Mutating a minibinder against a Tenacibaculum LTXXQ motif family protein

The surface covered by the binder is mostly helical, with a short loop, and mixes small nonpolar and aromatic side chains with charged ones. It belongs to an LTXXQ motif family protein from Tenacibaculum, and the sequence used may be just one domain. All structures and effects described here were computed, and none has been confirmed by experiment.

Target sequence: MKFNKMKKHLLLLFCFVFLSSLIKAQDRHKQGRHEKIRAYKVAHITDKLNFSSQEAEKFWPVYNEYNDQMMKLHKEERYKIKKRIDELGGIDKLTEDQAKEILGHITNVETKRNELKSSFFNEVSKFLSYRQILKLEVAEHEFNRKLLRKLRGSKKFKH

Starting binder, 92 residues: DDDDDDDKEFDDKMNIYMAKFVIKYKKLKKEHGLKDNEEILNPALVAFQIILRPRKKKNGKPSPKVYEFLFNVFLFFAFFMLKAANDDDDDD

This is the structural model for those sequences.
């Protein structure tokens, strides 16, 4: 291991310089926030469910597909609703029939969200116990509460 | 308006690698009797994700050797930082 200490110092310097460069060059307000949230969420769920490597390999593609479908549903329906209202001149310009139609669409979106969640539970139940799925629900709730506190609270001071 | 295919493939692979990173980090922590420090693991995962993110319009499919190399580099860095933090606590 004679030259490994010099290799370690070079690796640490490279990592430090590379990390500093990437963090500063990153769009630190929008894209950097998404990357931080993703990393924190993966770490939190993996830790709380105590995944094996094999479980993680099965879980994350299914969870990501579920999240992608959920985000797509939310974006498409929110954009569609906002665009519809704007085209009609704003909420104060809607007829009662138009408002009722839009409220019906909102309700339908919530039904679709529940269907996606049920489908997700069915898929992960093929390799996770129901107790693990319940732990996942609790872990997601805990993560969302921690995230909300972080967004409300002051920036953390770091050494 | 179908711009998510590259992002999904990247996200799937990256989330699996980050989970494996966490699993190995926890093993090392347990094997060495180290106390956790949340300010070490999360920044290491963020940096790992950033360094492997696809470039502009390319699909960003680094070879398995590149993933393994960077995984080990960042894992040892995170573990080294955790051990250093624990050594300072032990001196107190």
């Amino acid at each position: 291991m004679k030259f490994n200490k010099m290799k370690k110092h070079l690796l640490l310097l490279f990592c430090f310089v590379f990390l500093s460069s990437l963090i500063k060059a990153q769009d630190r307000h929008k894209q950097g926030r998404h990357e931080k949230i993703r990393a924190y969420k993966v770490a939190h769920i993996t830790d709380k469910l105590n995944f094996s490597s094999q479980e993680a390999e099965k879980f994350w593609p299914v969870y990501n597909e579920y999240n992608d479908q959920m985000m797509k549903l939310h974006k498409e329906e929110r954009y569609k609703i906002k665009k519809r209202i704007d085209e009609l001149g704003g909420i104060d310009k809607l007829t009662e029939d138009q408002a009722k139609e839009i409220l019906g669409h909102i309700t339908n979106v919530e039904t679709k969200r529940n269907e996606l969640k049920s489908s997700f539970f069915n898929e992960v139940s093929k390799f996770l116990s129901y107790r693990q799925i319940l732990k996942l629900e609790v872990a997601e709730h805990e993560f969302n509460r921690k995230l909300l506190r972080k967004l409300r609270g002051s920036k953390k001071f770091k050494h | 308006d179908d711009d998510d295919d590259d992002d999904k493939e990247f996200d799937d692979k990256m989330n699996i690698y980050m989970a494996k990173f966490v699993i190995k980090y926890k093993k090392l922590k347990k094997e060495h009797g180290l106390k956790d420090n949340e300010e070490i693991l999360n920044p290491a995962l963020v940096a790992f994700q950033i360094i492997l993110r696809p470039r502009k319009k390319k699909n960003g499919k680094p070879s398995p050797k590149v993933y393994e190399f960077l995984f080990n580099v960042f894992l040892f860095f995170a573990f080294f930082m955790l051990k250093a933090a624990n050594d300072d606590d032990d001196d107190d």

In the starting model, the binder's first helix lay along the target from R38 to E65, while its second and third helices added contacts nearer the target's N-terminus. Each variant introduced one binder mutation into the best design so far.

With V22→F in the first helix, the binder appeared to underperform the starting design in predicted binding. Valine had rested against target A43 and T46. Phenylalanine kept both and reached D47, but binder K26 stopped packing against that aspartate, suggesting that the ring crowded its neighbour. Valine stayed.

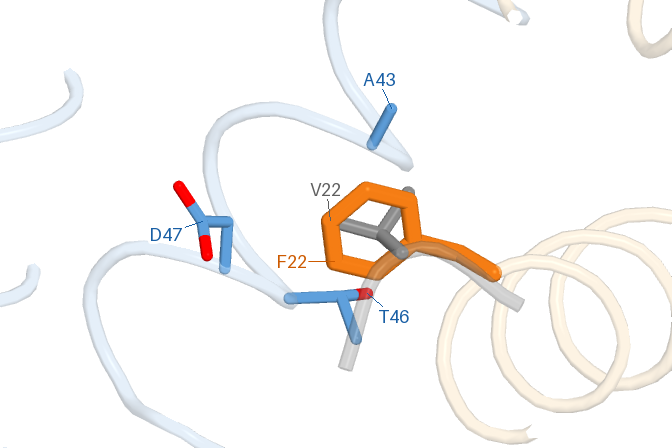
V22→F beside target A43, T46 and D47, with the old side chain in gray, the new one in orange and target residues in blue. In every panel, a dashed line is a polar contact in that particular model; the text goes by what most predictions agree on, which may be fewer bonds.

L45→Y, in the second helix, was expected to impair binding. Leucine had only grazed target A39 and A43, and the tyrosine could not be placed reliably. A large ring may fit poorly there, though the contacts could not establish this. The mutation was dropped.

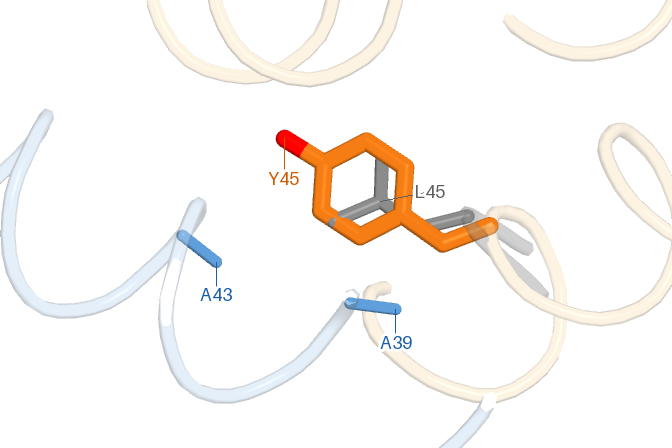
L45→Y with target A39 and A43.

For N42→I, also in the second helix, the prediction was a gain of affinity. Asparagine had lain against target Y40, whereas isoleucine covered both Y40 and A39, a nonpolar patch that plausibly prefers a hydrocarbon to an amide. Binder L45 also settled onto target A39, and binder V46 onto target E35. These gains apparently outweighed the loss of binder M18's contact with A39 and of binder K26's hydrogen bonds to target N50 and the D47 backbone. This became the best design so far.

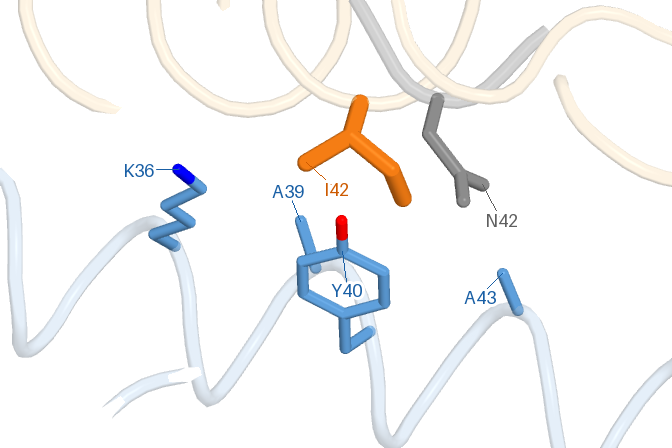
N42→I among target K36, A39, Y40 and A43.

Following F77→I in the third helix, modelled binding was essentially unaltered. Both side chains touched target C15, so that contact did not seem to need a ring. Binder Q49 lost its packing against target R38 at no evident cost. Phenylalanine was retained.

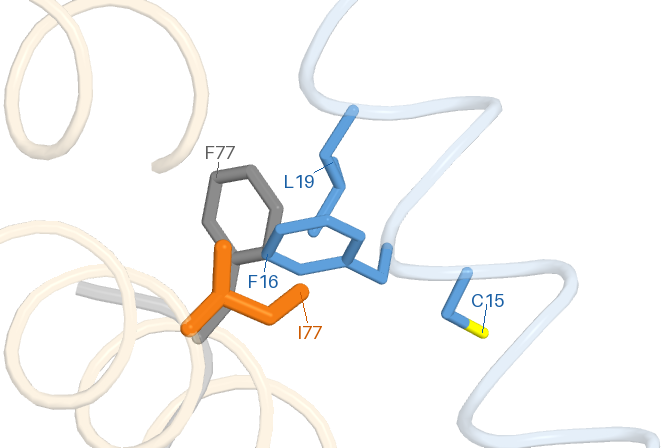
F77→I near target C15, F16 and L19.

The predicted affinity of the S63→P variant came out about even with the best design so far. Proline restricts the backbone, but this position lay in a binder loop, and neither residue made a lasting contact with the target. It was not adopted.

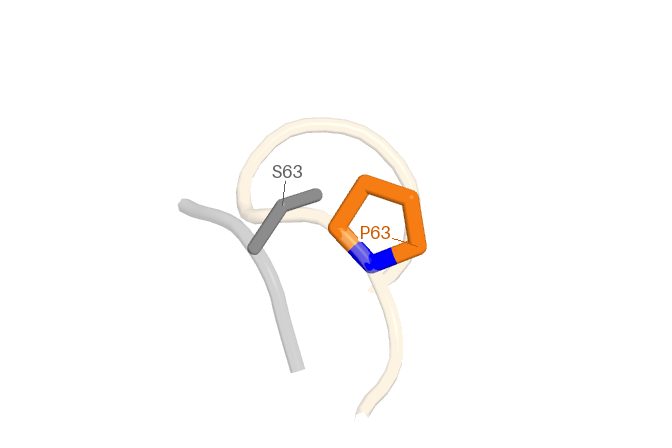
S63→P, with no target residue close enough to be drawn.

F77→L amounted to a neutral change in the calculations. Leucine gave up the contact with target C15 that phenylalanine and isoleucine had both made, implying that this contact contributed little. Phenylalanine again stayed.

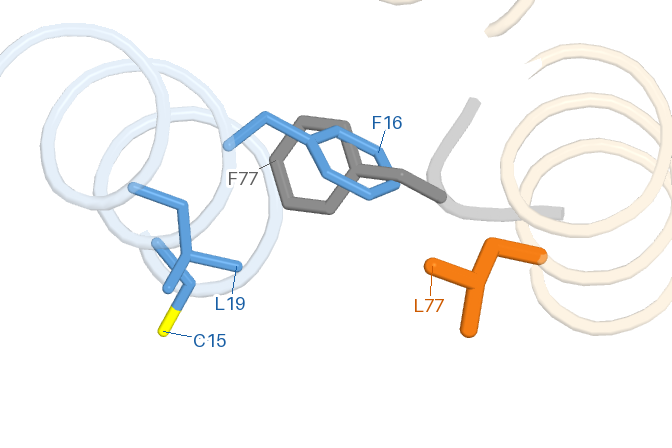
F77→L near target C15, F16 and L19.

With E38→D in the second helix, the binder appeared to match the best design so far in computed affinity. Glutamate had just brushed target Y40, and the shorter aspartate had no consistent partner. There was apparently little to lose, and glutamate was kept.

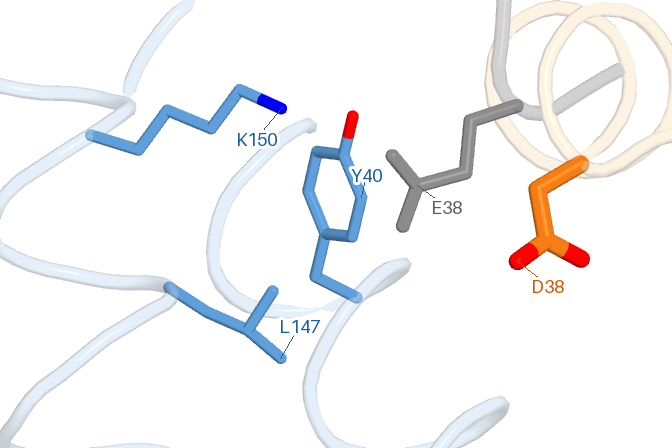
E38→D with target Y40, L147 and K150.

D11→E, in the first helix, made little difference to predicted binding. Both acids formed a salt bridge with target R38, whose long, flexible side chain could presumably accommodate either length. Aspartate remained.

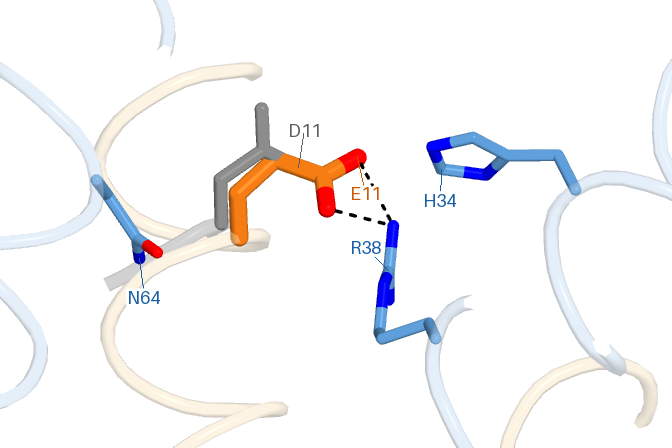
D11→E with target H34, R38 and N64.

The predicted outcome of A47→Q, in the second helix, was a gain of affinity. Neither alanine nor glutamine held a persistent contact with the target in this comparison, so the contacts left the gain unexplained. Glutamine was carried forward alongside I42.

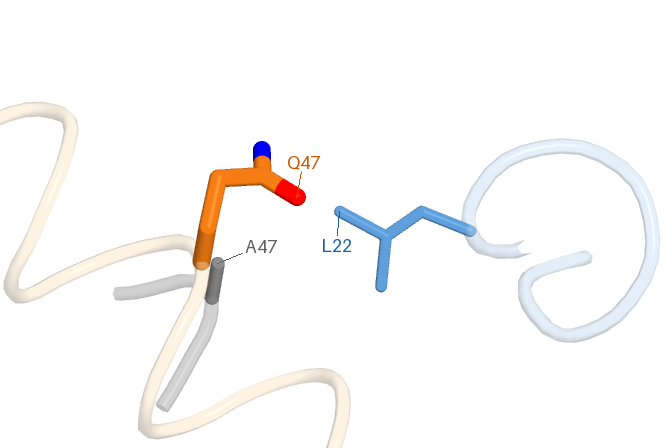
A47→Q near target L22.

Following F74→R in the third helix, computed binding was reduced. Phenylalanine had touched target L19 in the starting model but by now had no stable target contact, and arginine made none. A charge may have disturbed the binder's own packing, but that is conjecture. The mutation was discarded.

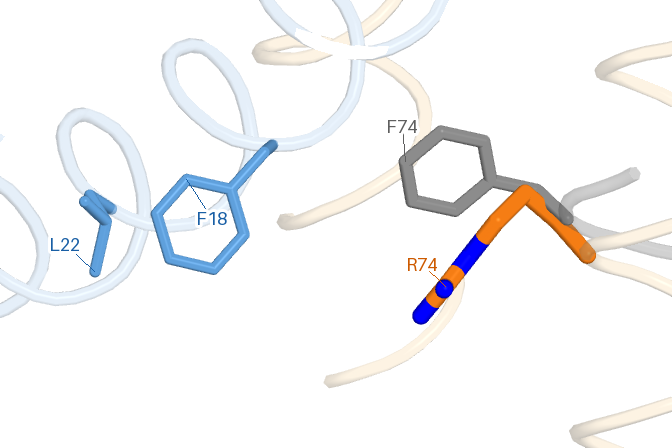
F74→R near target F18 and L22.

Set against the best design so far, the K20→N variant came out behind in predicted affinity. From the first helix, lysine had lain against target S53 and E57 and formed a salt bridge with the latter. The short, neutral asparagine offered only a hydrogen bond to S53. Binder D12 and A19 also lost their packing on target P61 and T46, respectively, and a new salt bridge from binder K8 to target D68 did not compensate. Lysine stayed, its reach and charge both likely useful.

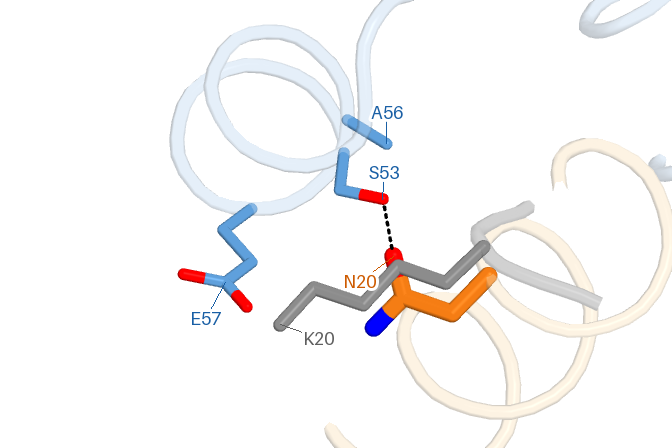
K20→N with target S53, A56 and E57.

I23→L, a turn further along that helix, was a setback in the model. Isoleucine had fitted against target T46 and the loop residues F51 and S52, while leucine kept only T46. Since the two are isomers, the position of the branch probably mattered more than size. Isoleucine was retained.

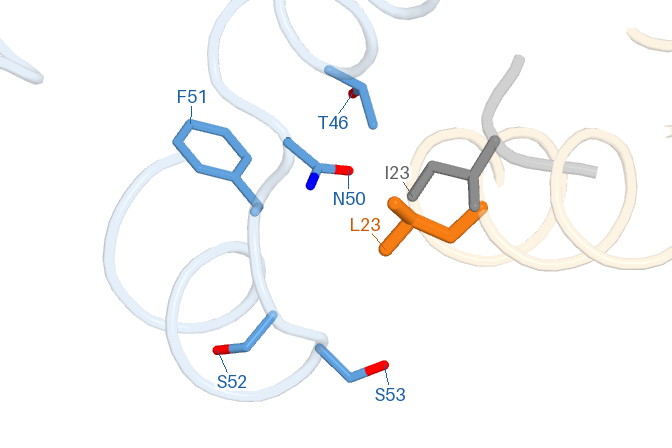
I23→L beside target T46, F51 and S52.

With D12→R in the first helix, the binder was predicted to underperform the best design so far. Aspartate had packed against target P61 and hydrogen-bonded to N64. Arginine left P61, lay against N64 with a backbone hydrogen bond, and formed a salt bridge with target D68. Meanwhile, binder K8 lost its salt bridge to target E65, and binder A19 its contact with target T46. The new charge pair may have come at the cost of the helix's seating, and aspartate stayed.

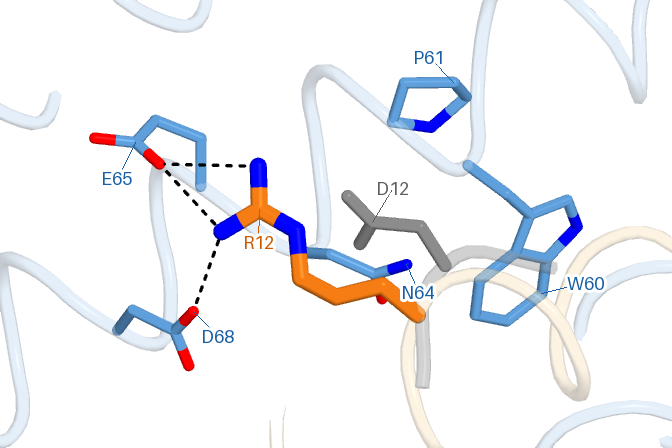
D12→R among target P61, N64, E65 and D68.

A19→S, midway along the first helix, was predicted to improve binding. Alanine had simply rested on target T46. Serine hydrogen-bonded to both T46 and W60 and packed against the tryptophan, which binder I16 now touched too. A hydroxyl adds little bulk, and here it seems to have found polar partners in the threonine hydroxyl and the indole nitrogen. Serine joined I42 and Q47.

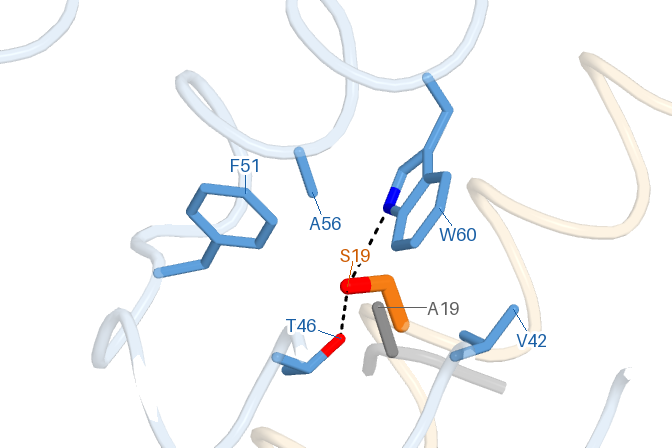
A19→S with target V42, T46, F51 and W60.

For R53→K, in a binder loop, no real change in affinity was predicted. Arginine had sat near the like charge of target R38, whereas lysine lay against target Q31 and hydrogen-bonded to it. This seemingly friendlier arrangement brought no clear benefit, so arginine remained.

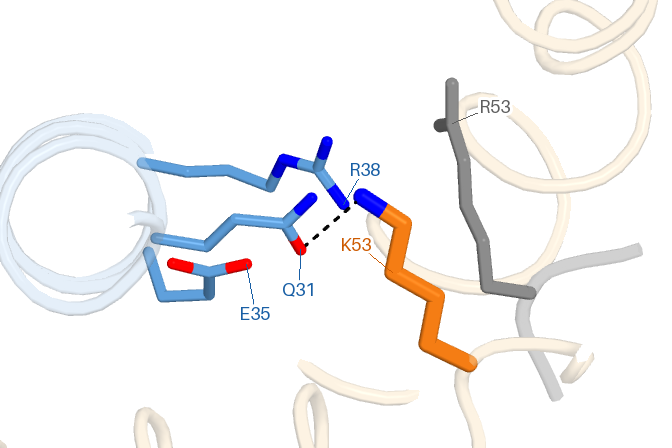
R53→K with target Q31, E35 and R38.

The best design overall carried A19→S/N42→I/A47→Q. Its predicted binding was far better than that of the start, and its interface was modelled with confidence. In this final model, binder Q47 did touch target I23, a possible clue to its earlier benefit.

Final binder: DDDDDDDKEFDDKMNIYMSKFVIKYKKLKKEHGLKDNEEILIPALVQFQIILRPRKKKNGKPSPKVYEFLFNVFLFFAFFMLKAANDDDDDD

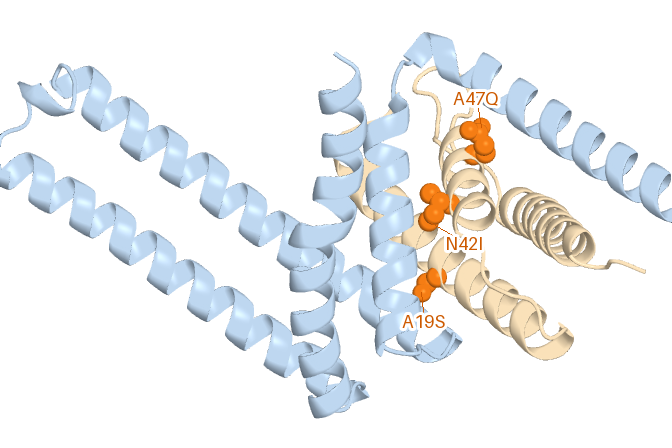
The whole final complex, with the target in pale blue, the binder in pale orange and side chains that differ from the start as orange spheres.

On this target, the predictions favor a closely fitted first helix. It wants a small hydroxyl at binder position 19 for target T46 and W60, a compact valine at 22 for A43 and T46, and isoleucine at 23 for the F51–S52 loop. Around these, binder K20 pairs with target E57, binder D12 meets target P61 and N64, and either acid at binder position 11 serves target R38. On the second helix, the predictions favor a nonpolar side chain at 42 over target A39 and Y40, and glutamine over alanine at 47. Binder positions 38, 53, 63 and 77 tolerated the substitutions tried. The changes to avoid, by these calculations, are aromatic rings at binder positions 22 and 45, leucine at 23, asparagine at 20 and arginine at 12 or 74.